# Substitutions in an antibody Fv against a BrnT family toxin

The target was a BrnT family toxin from the Rhizobium/Agrobacterium group.

Target sequence: MRKHGVGFQTAIRIFENAVLSWVDERAAYGELRHHTIGQIEGVVFLAVIHTDRAGKIRLISARPANRRERKRYDEEIRKRVEP

Starting Fv, numbered sequentially along the heavy (H:) and light (L:) chains: VH: DVQLQESGPSLVKPSQTLSLTCSVTGDSIENYSWSWIRKFPGNRLEYMGFVSLSGNTNYNPSLKSRISITRDTSKNQYYLDLNSVTTEDTATYYCANSYGYYWGQGTLVTVSA VL: DIVLTQSPATLSVTPGNSVSLSCRASQSVSQNLHWYQQKSHESPRLLIKYVKYRISGIPSRFSGSGSGTDFTLSINSVETEDFGMYFCQQDIFNRITFGGGTKLEIK

Structure prediction before any mutation:
């Protein structure tokens, strides 16, 4: 049986480090949803869906990042500033 | 309704530590990430850093050796300490939640002998 | 650091006319670009997050567009209360920087 999701107290820790985020194209009335990829201690990579209601982060779901998401994160973080 | 107010000295001598307090009302500081931003003469804004929901910090690398941002959840306050100031640290200092929805009024801090 | 270059530095406009303010990033910030207004002796006021999403209470004459490195704040039919400084801000990868600002002033 595969586990679904990750505990939100653990998942919230990704926001302490570099994250890659984008807005859900269906931006809700008065509430934006975000898809965020981040990591904890460089080891655990998570894909998180959350809202930003006036600066309060409310997690909707959290799961391990898949291979494509981890590659995307690595590419974007490593290629921050190119001379 | 969330409200923020900066407090602290308006004049600090070079080489001393600049210490500011942000008092938050209307909600618990545990529900937000909290930032310090400063505005230099000439209207340039600089992001200084934040303290996260879990109490961890993230600082502007240019300030990392001199800055400390802390919080006290029992007082619903968070703080800025900036060590070894010079006249180049003269600015208006703002506290804000990290996503920019709530800002304090700002406090001008002048560094001069 | 990602440099945000705002142009023009000063924009003079007669109330009732429309203006566009430019923000250019030194490298892509994707959609992580936000707009603030700051009037004289006031704190910054968040106008728009994520390029185009207007904050509650911000008049519909404000709109944003762009992506990647080129962004625009548009003000349709400028009103007298709109004069002041405008800043873009990016927060990609939690490394926050601001643009140098555009001063909107009465012509």
């Amino acid at each position: 049986m595969r586990k679904h999701g990750v505990g939100f107290q653990t998942a919230i820790r990704i926001f302490e480090n570099a994250v890659l985020s984008w807005v859900d194209e269906r931006a809700a009335y008065g509430e934006l949803r975000h898809h965020t990829i981040g990591q904890i201690e460089g080891v655990v990579f998570l894909a998180v869906i959350h809202t930003d209601r006036a600066g309060k982060i409310r997690l909707i779901s959290a799961r391990p990042a898949n291979r494509r998401e981890r590659k995307r994160y690595d590419e974007e973080i490593r290629k921050r500033v190119e001379p | 309704d969330v409200q923020l107010q900066e407090s602290g000295p308006s004049l600090v001598k070079p080489s001393q530590t600049l210490s500011l307090t942000c008092s938050v009302t209307g909600d618990s500081i545990e529900n937000y990430s909290w930032s310090w931003i400063r505005k230099f003469p000439g209207n340039r804004l600089e992001y200084m850093g934040f303290v996260s929901l879990s109490g961890n910090t993230n600082y502007n690398p240019s300030l990392k050796s001199r800055i400390s941002i802390t919080r006290d959840t029992s007082k619903n306050q968070y703080y800025l300490d900036l060590n070894s100031v010079t006249t180049e640290d003269t600015a208006t200092y703002y506290c804000a939640n990290s996503y920019g929805y709530y800002w304090g009024q700002g406090t001008l801090v002048t560094v001069s002998a | 650091d990602i440099v945000l270059t705002q142009s023009p530095a000063t924009l003079s406009v007669t109330p009732g006319n429309s203006v566009s303010l430019s923000c250019r990033a030194s490298q892509s910030v994707s959609q992580n670009l936000h707009w603030y207004q700051q009037k004289s002796h006031e704190s910054p006021r968040l106008l728009i997050k994520y390029v185009k999403y207007r904050i509650s209470g911000i008049p519909s004459r404000f709109s944003g567009s762009g992506s990647g490195t080129d962004f625009t704040l548009s003000i349709n039919s400028v009103e007298t209360e709109d004069f002041g400084m405008y800043f873009c801000q990016q927060d990609i990868f939690n490394r926050i920087t601001f643009g140098g600002g555009t001063k909107l002033e009465i012509k």

Nothing was measured in an assay; every structure and every effect on binding was predicted by a model.

## H:Asn97Asp

The first candidate changed H:Asn97 in CDR-H3, which grazed the target's Ala54 and Gly55. The interaction made by the H:Asn97Asp variant was predicted to keep about the strength of the running best, the starting design, which stayed in place.

Aspartate brushed only Gly55. It has nearly the shape of asparagine, and its added charge apparently found no useful partner.

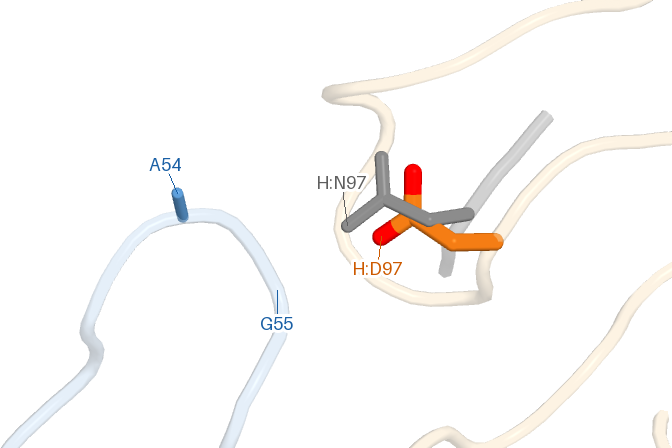
H:Asn97Asp near target Ala54 and Gly55, with the old side chain gray, the new one orange and target residues blue. The close-ups each come from a single predicted structure, whose polar contacts are dashed; the description keeps to bonds found in a majority of the models.

## H:Ser52Lys

H:Ser52 in CDR-H2 rested against the target's Glu16. Given H:Ser52Lys, the binder was expected to hold the target less strongly, and serine stayed.

The lysine could not be placed with confidence. A positive charge beside a glutamate sounds attractive, but a salt bridge needs suitable geometry. A long side chain may not have fitted where serine sat so close to the target.

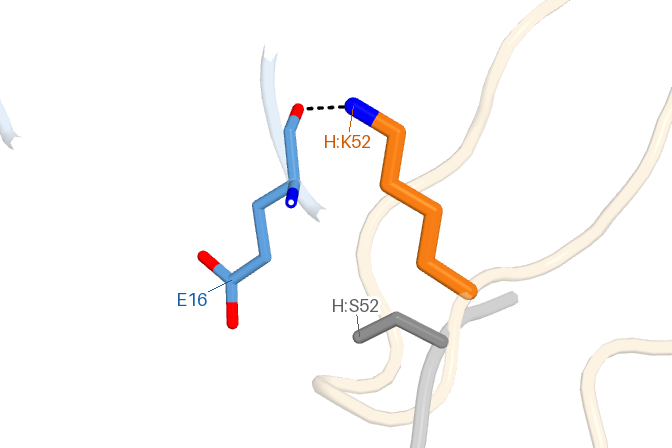
H:Ser52Lys beside target Glu16.

## H:Ser33His

H:Ser33 in CDR-H1 made no lasting contact with the target. Versus the running best, H:Ser33His was predicted to bind better, and it was carried forward.

Histidine lay against the target's Phe15. Its ring probably bridged a gap that serine was too short to cross, adding contact at a position that had offered none.

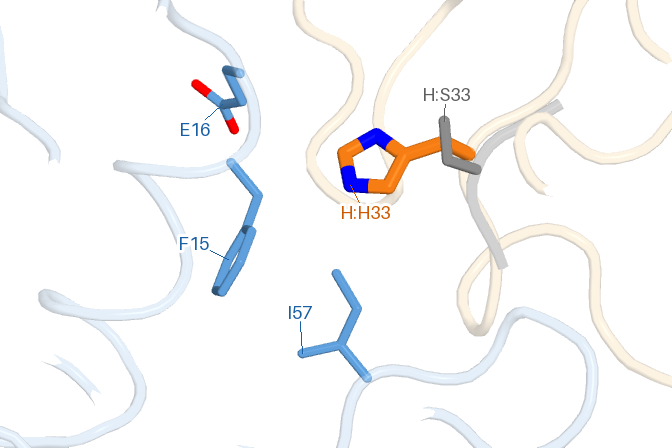
H:Ser33His with target Phe15, Glu16 and Ile57.

## H:Asn31Thr + L:Ser28Gln

H:Asn31 in CDR-H1 leaned on the target's Lys56, while L:Ser28 in CDR-L1 hydrogen-bonded through its backbone to the target's Arg80. In the model, H:Asn31Thr + L:Ser28Gln appeared to have little effect on binding, and neither was kept.

Threonine preserved the Lys56 contact. Glutamine only skimmed Arg80, and neighboring L:Gln27 lost its contact with that arginine. Either these light-chain contacts mattered little or the threonine offset their loss.

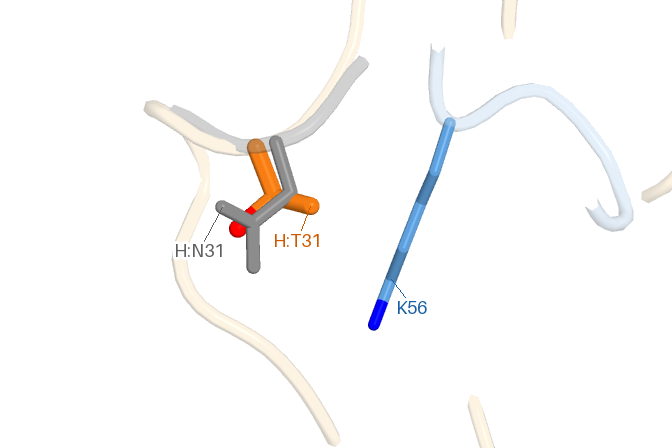
H:Asn31Thr beside target Lys56.

## H:Ser54Lys + L:Tyr50Ser

H:Ser54 in CDR-H2 hydrogen-bonded to the target's Glu16, and L:Tyr50 in CDR-L2 covered the target's Val23 and His34. Frankly, the H:Ser54Lys + L:Tyr50Ser mutant looked like a wash in the prediction, so the running best stood.

Lysine did not pair with Glu16. It instead hydrogen-bonded to the target's Gln9 and lay along Ile12. The small serine at L:50 made only glancing contact with Val23, Leu32 and His34. A gain on one chain may have balanced a loss on the other, but neither substitution was tested alone.

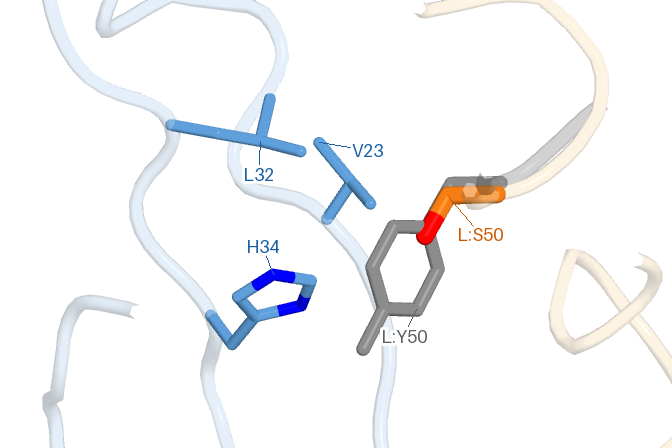
L:Tyr50Ser with target Val23, Leu32 and His34.

## H:Asn97Ile + L:Tyr53Lys

In the running best, H:Asn97 hydrogen-bonded to the backbone of the target's Ala54. L:Tyr53 in CDR-L2 sat against the target's Val23 and Leu32 and hydrogen-bonded to Glu25. The interaction made by the H:Asn97Ile + L:Tyr53Lys variant was predicted to be far weaker than that of the running best, and the pair was dropped.

Neither new residue had a reliable modelled position. Isoleucine has no side-chain group for hydrogen bonding, and lysine lacks the broad ring with which tyrosine covers hydrophobic surface. Either change, or both, could have caused the decline.

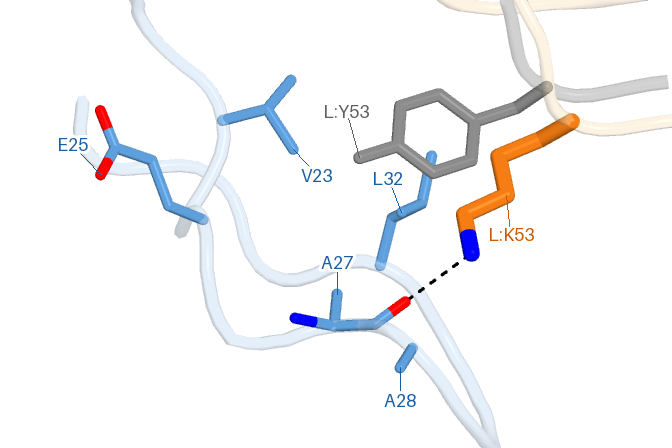
L:Tyr53Lys with target Val23, Glu25, Ala27, Ala28 and Leu32.

## H:His33Tyr

H:His33 in CDR-H1 was in contact with the target's Phe15. With H:His33Tyr, the binder was expected to bind less strongly, so histidine remained.

Tyrosine kept the Phe15 contact and also reached the target's Ile57, so the contacts alone did not explain the result. Its greater length may have crowded the site, or its hydroxyl may have been buried without a partner.

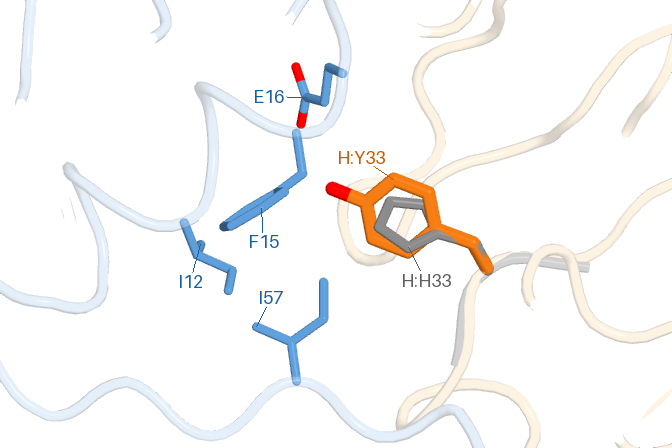
H:His33Tyr with target Ile12, Phe15, Glu16 and Ile57.

## L:Ser30Leu

L:Ser30 in CDR-L1 had no consistent contact with the target. Versus the running best, L:Ser30Leu bound better in the model and was carried forward.

Leucine lightly touched the target's Leu20, Glu76 and Arg80. Glutamate and arginine have nonpolar stretches below their charged tips, so leucine may have shielded some of that surface along with Leu20. Such light contact made this explanation tentative.

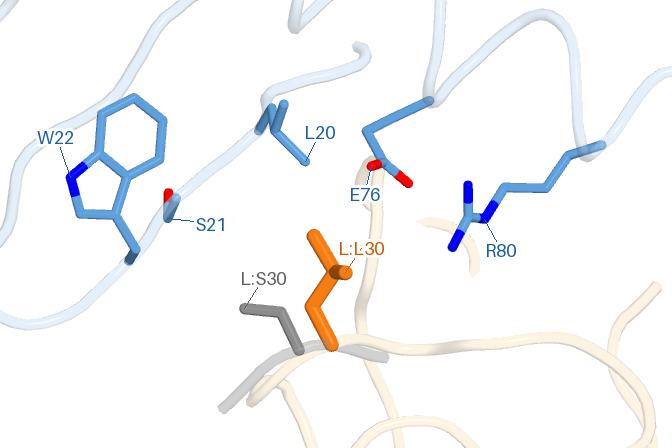
L:Ser30Leu with target Leu20, Ser21, Trp22, Glu76 and Arg80.

## H:Tyr32Leu + H:His33Phe

In CDR-H1, H:Tyr32 lay over the target's Gly55 and Lys56, and H:His33 met the target's Phe15. H:Tyr32Leu + H:His33Phe appeared to leave predicted binding about the same, and the pair was not adopted.

Leucine retained the Gly55 and Lys56 contacts, although H:Asn31 no longer rested on Lys56. Phenylalanine touched Phe15, Glu16 and Ile57. Its apparent tolerance fitted the idea that tyrosine's hydroxyl had been the difficulty at H:33, but the accompanying leucine clouded that comparison.

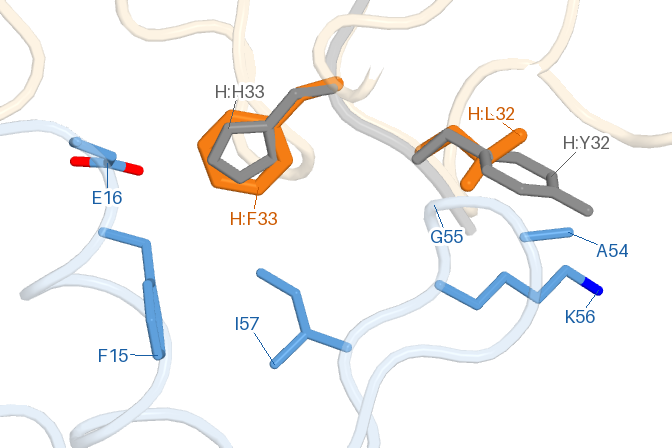
H:Tyr32Leu + H:His33Phe with target Phe15, Glu16, Ala54, Gly55, Lys56 and Ile57.

## L:Lys49Arg

The framework residue L:Lys49 grazed the target's Asp52. On balance, the L:Lys49Arg mutant looked like an even trade in predicted binding, and lysine stayed.

Arginine formed a salt bridge with Asp52, and H:Tyr99 gained contact with the same residue. Meanwhile, L:Gln31 lost a hydrogen bond to the backbone of the target's Val23. These changes may have cancelled, or the salt bridge may have been worth little, since charged groups must shed water to pair.

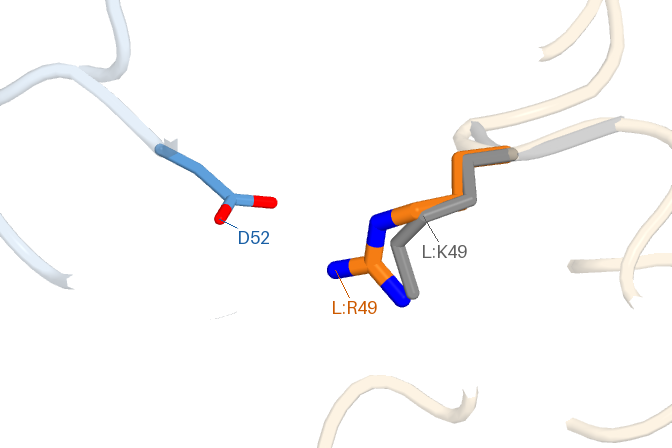
L:Lys49Arg beside target Asp52.

## H:Ser54Asn + L:Phe93Leu

H:Ser54 hydrogen-bonded to the target's Glu16. L:Phe93 in CDR-L3 nestled among the target's Ala18, Val19, Leu20, Tyr73, Glu76, Ile77 and Arg80, with a backbone-to-backbone hydrogen bond to Val19. The interaction made by the H:Ser54Asn + L:Phe93Leu variant gained predicted strength over the running best, and both substitutions were carried forward.

Asparagine preserved the hydrogen bond to Glu16. Leucine kept the backbone bond and the packing against Ala18, Leu20, Glu76 and Ile77, but gave up the rest, and L:Gln27 lost contact with Arg80. A shorter list of contacts did not explain the gain. Leucine may have fitted more comfortably, or the amide may have met Glu16 at a better angle; the credit could not be divided.

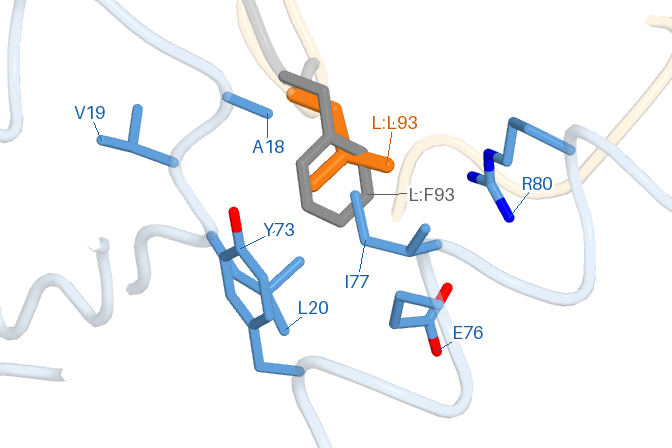
L:Phe93Leu with target Ala18, Val19, Leu20, Tyr73, Glu76, Ile77 and Arg80.

## L:Lys49Arg + L:Arg95Leu

L:Lys49 still skimmed the target's Asp52, while L:Arg95 in CDR-L3 made no sustained contact with the target. Carrying L:Lys49Arg + L:Arg95Leu, the binder was expected to bind about as strongly as the running best, which was retained.

This time the arginine at L:49 held no stable contact, and leucine only brushed the target's Arg80. H:Tyr99 gained contact with Asp52 as H:Tyr101 lost it, which suggested a reshuffling with little net benefit.

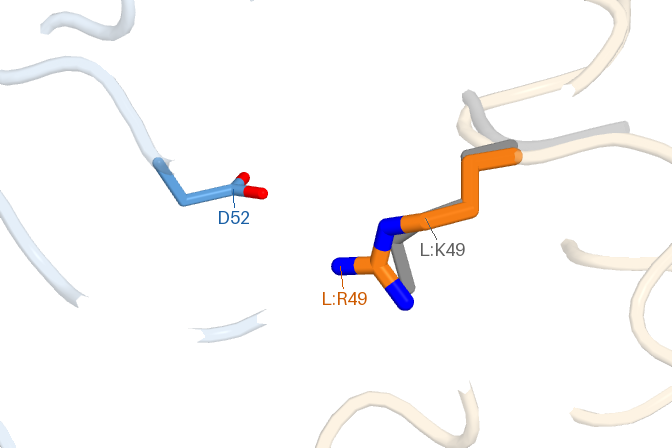
L:Lys49Arg and target Asp52.

## L:Arg95Leu

The next candidate changed only L:Arg95, which had no regular partner on the target. Versus the running best, L:Arg95Leu was predicted to bind about equally well, and it was not kept.

Leucine settled against the target's Arg80. Removing a positive charge near another arginine and adding a contact might both have seemed helpful, but this position was perhaps too exposed for either to matter.

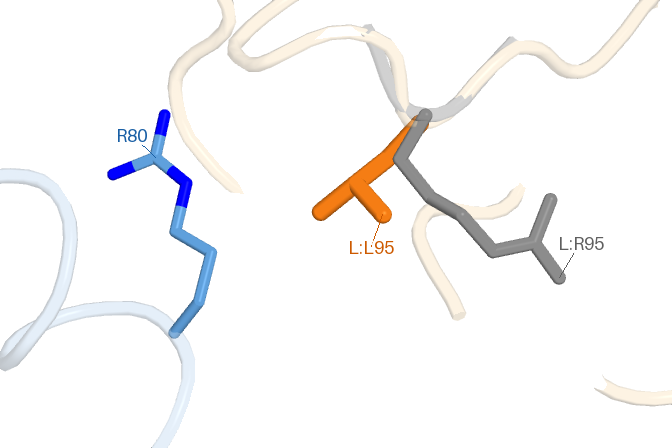
L:Arg95Leu beside target Arg80.

## L:Lys49Arg

L:Lys49, in light contact with the target's Asp52, was again changed alone, now in the design containing H:Asn54 and L:Leu93. L:Lys49Arg appeared to have no clear effect on computed binding, and the running best was unchanged.

Arginine merely grazed Asp52, and H:Tyr99 again took over the Asp52 contact from H:Tyr101. The salt bridge had appeared in only one of the candidates carrying this arginine, so it was probably not a dependable feature.

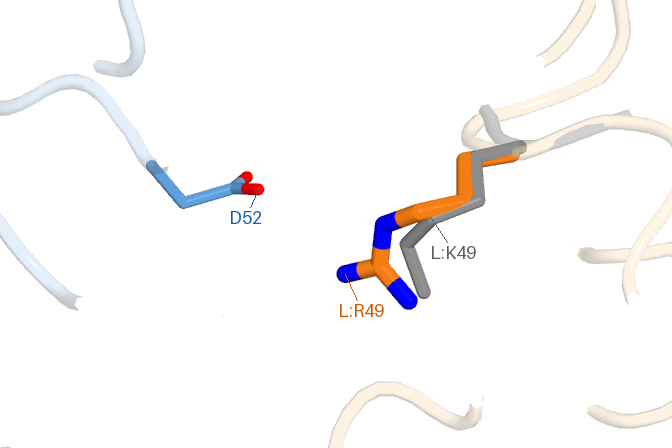
L:Lys49Arg near target Asp52.

## H:His33Met

H:His33 still rested against the target's Phe15. All told, the H:His33Met mutant looked like a wash in predicted binding, and histidine was retained.

Methionine also lay against Phe15, while the Asp52 contact once more passed from H:Tyr101 to H:Tyr99. An aromatic ring therefore seemed unnecessary at H:33. Reaching Phe15 with a side chain that fitted the space was apparently enough.

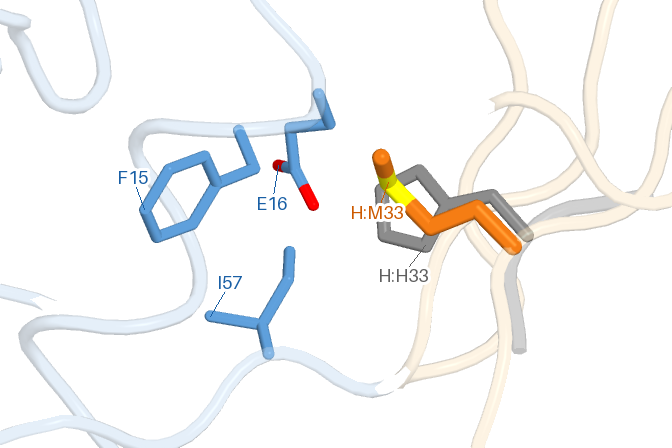
H:His33Met with target Phe15, Glu16 and Ile57.

## H:Asn97Tyr + H:Tyr99Asn

In CDR-H3, H:Asn97 hydrogen-bonded to the backbone of the target's Ala54, and H:Tyr99 lay against the target's Gly55 and Ile57. The interaction made by the H:Asn97Tyr + H:Tyr99Asn variant lost predicted strength against the running best, and the pair was set aside.

The new tyrosine leaned on the target's Lys56, and the new asparagine hydrogen-bonded to the Gly55 backbone. The surroundings shifted too: H:Asn31 and H:Tyr32 left Lys56, and H:Tyr32 moved from Gly55 to Ile57. H:Asp27 came to rest against Lys56, and H:Tyr102 bonded to the Ala54 backbone. Added bulk at H:97 may have displaced CDR-H1, or the ring at H:99 may have been missed.

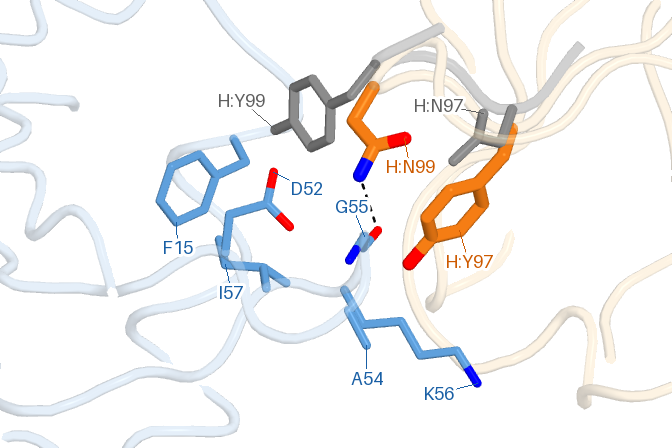
H:Asn97Tyr + H:Tyr99Asn with target Phe15, Asp52, Ala54, Gly55, Lys56 and Ile57.

## The final design

The best design overall carried H:Ser33His + H:Ser54Asn + L:Ser30Leu + L:Phe93Leu. It was predicted to bind far better than the starting Fv, and its interface was modelled with confidence.

Final sequences: VH: DVQLQESGPSLVKPSQTLSLTCSVTGDSIENYHWSWIRKFPGNRLEYMGFVSLNGNTNYNPSLKSRISITRDTSKNQYYLDLNSVTTEDTATYYCANSYGYYWGQGTLVTVSA VL: DIVLTQSPATLSVTPGNSVSLSCRASQSVLQNLHWYQQKSHESPRLLIKYVKYRISGIPSRFSGSGSGTDFTLSINSVETEDFGMYFCQQDILNRITFGGGTKLEIK

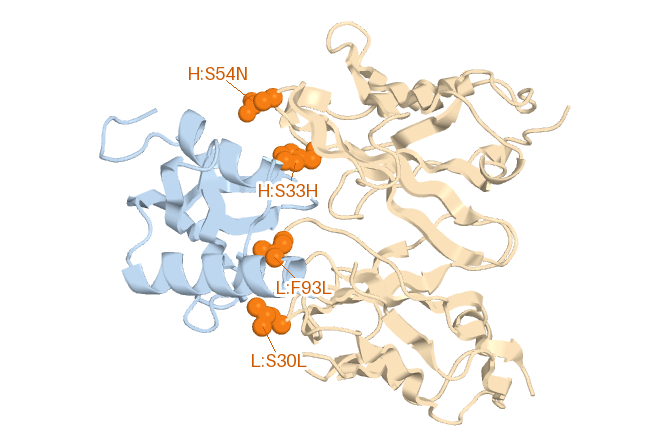
The whole final complex, with the target pale blue, the binder pale orange and the side chains that differ from the start as orange spheres.

## What this target wanted from a binder

Around the target's Phe15 and Glu16, the predictions favored histidine or methionine at H:33 and small, neutral hydrogen-bonding residues in CDR-H2. H:Ser52, H:Asn54 and H:Asn56 bonded to Glu16, and H:Asn58 to its backbone, while H:Phe50 lay against it and H:Leu53 covered Ile12.

Near the target's Leu20 and the helix bearing Glu76, Ile77 and Arg80, they favored aliphatic side chains. L:Leu30 helped on its own, L:Leu93 helped as part of a pair, and L:Ile92 contacted Leu20 and Arg80. Hydrogen bonds from L:Leu93 and L:Asn94 to the target's backbone at Val19, Phe15 and Asn17 accompanied this packing.

The target's stretch from Asp52 to Ile57 was held by tyrosines at H:32, H:99, H:101 and H:102, a salt bridge from H:Asp27 to Lys56, and a small polar residue at H:97. L:Tyr50 and L:Tyr53 covered the patch formed by the target's Val23, Leu32 and His34. Several of these residues were never varied, and H:Tyr32 and L:Tyr50 were each replaced within a pair at no net predicted cost.

The predictions argued against lysine at H:52, tyrosine at H:33, and the pairs that exchanged H:Asn97 for a larger residue while removing L:Tyr53 or H:Tyr99. Introducing a charge never brought a predicted gain. They favored modest, well-fitting side chains that reached uncovered surface and preserved the hydrogen bonds to Glu16 and the target's backbone.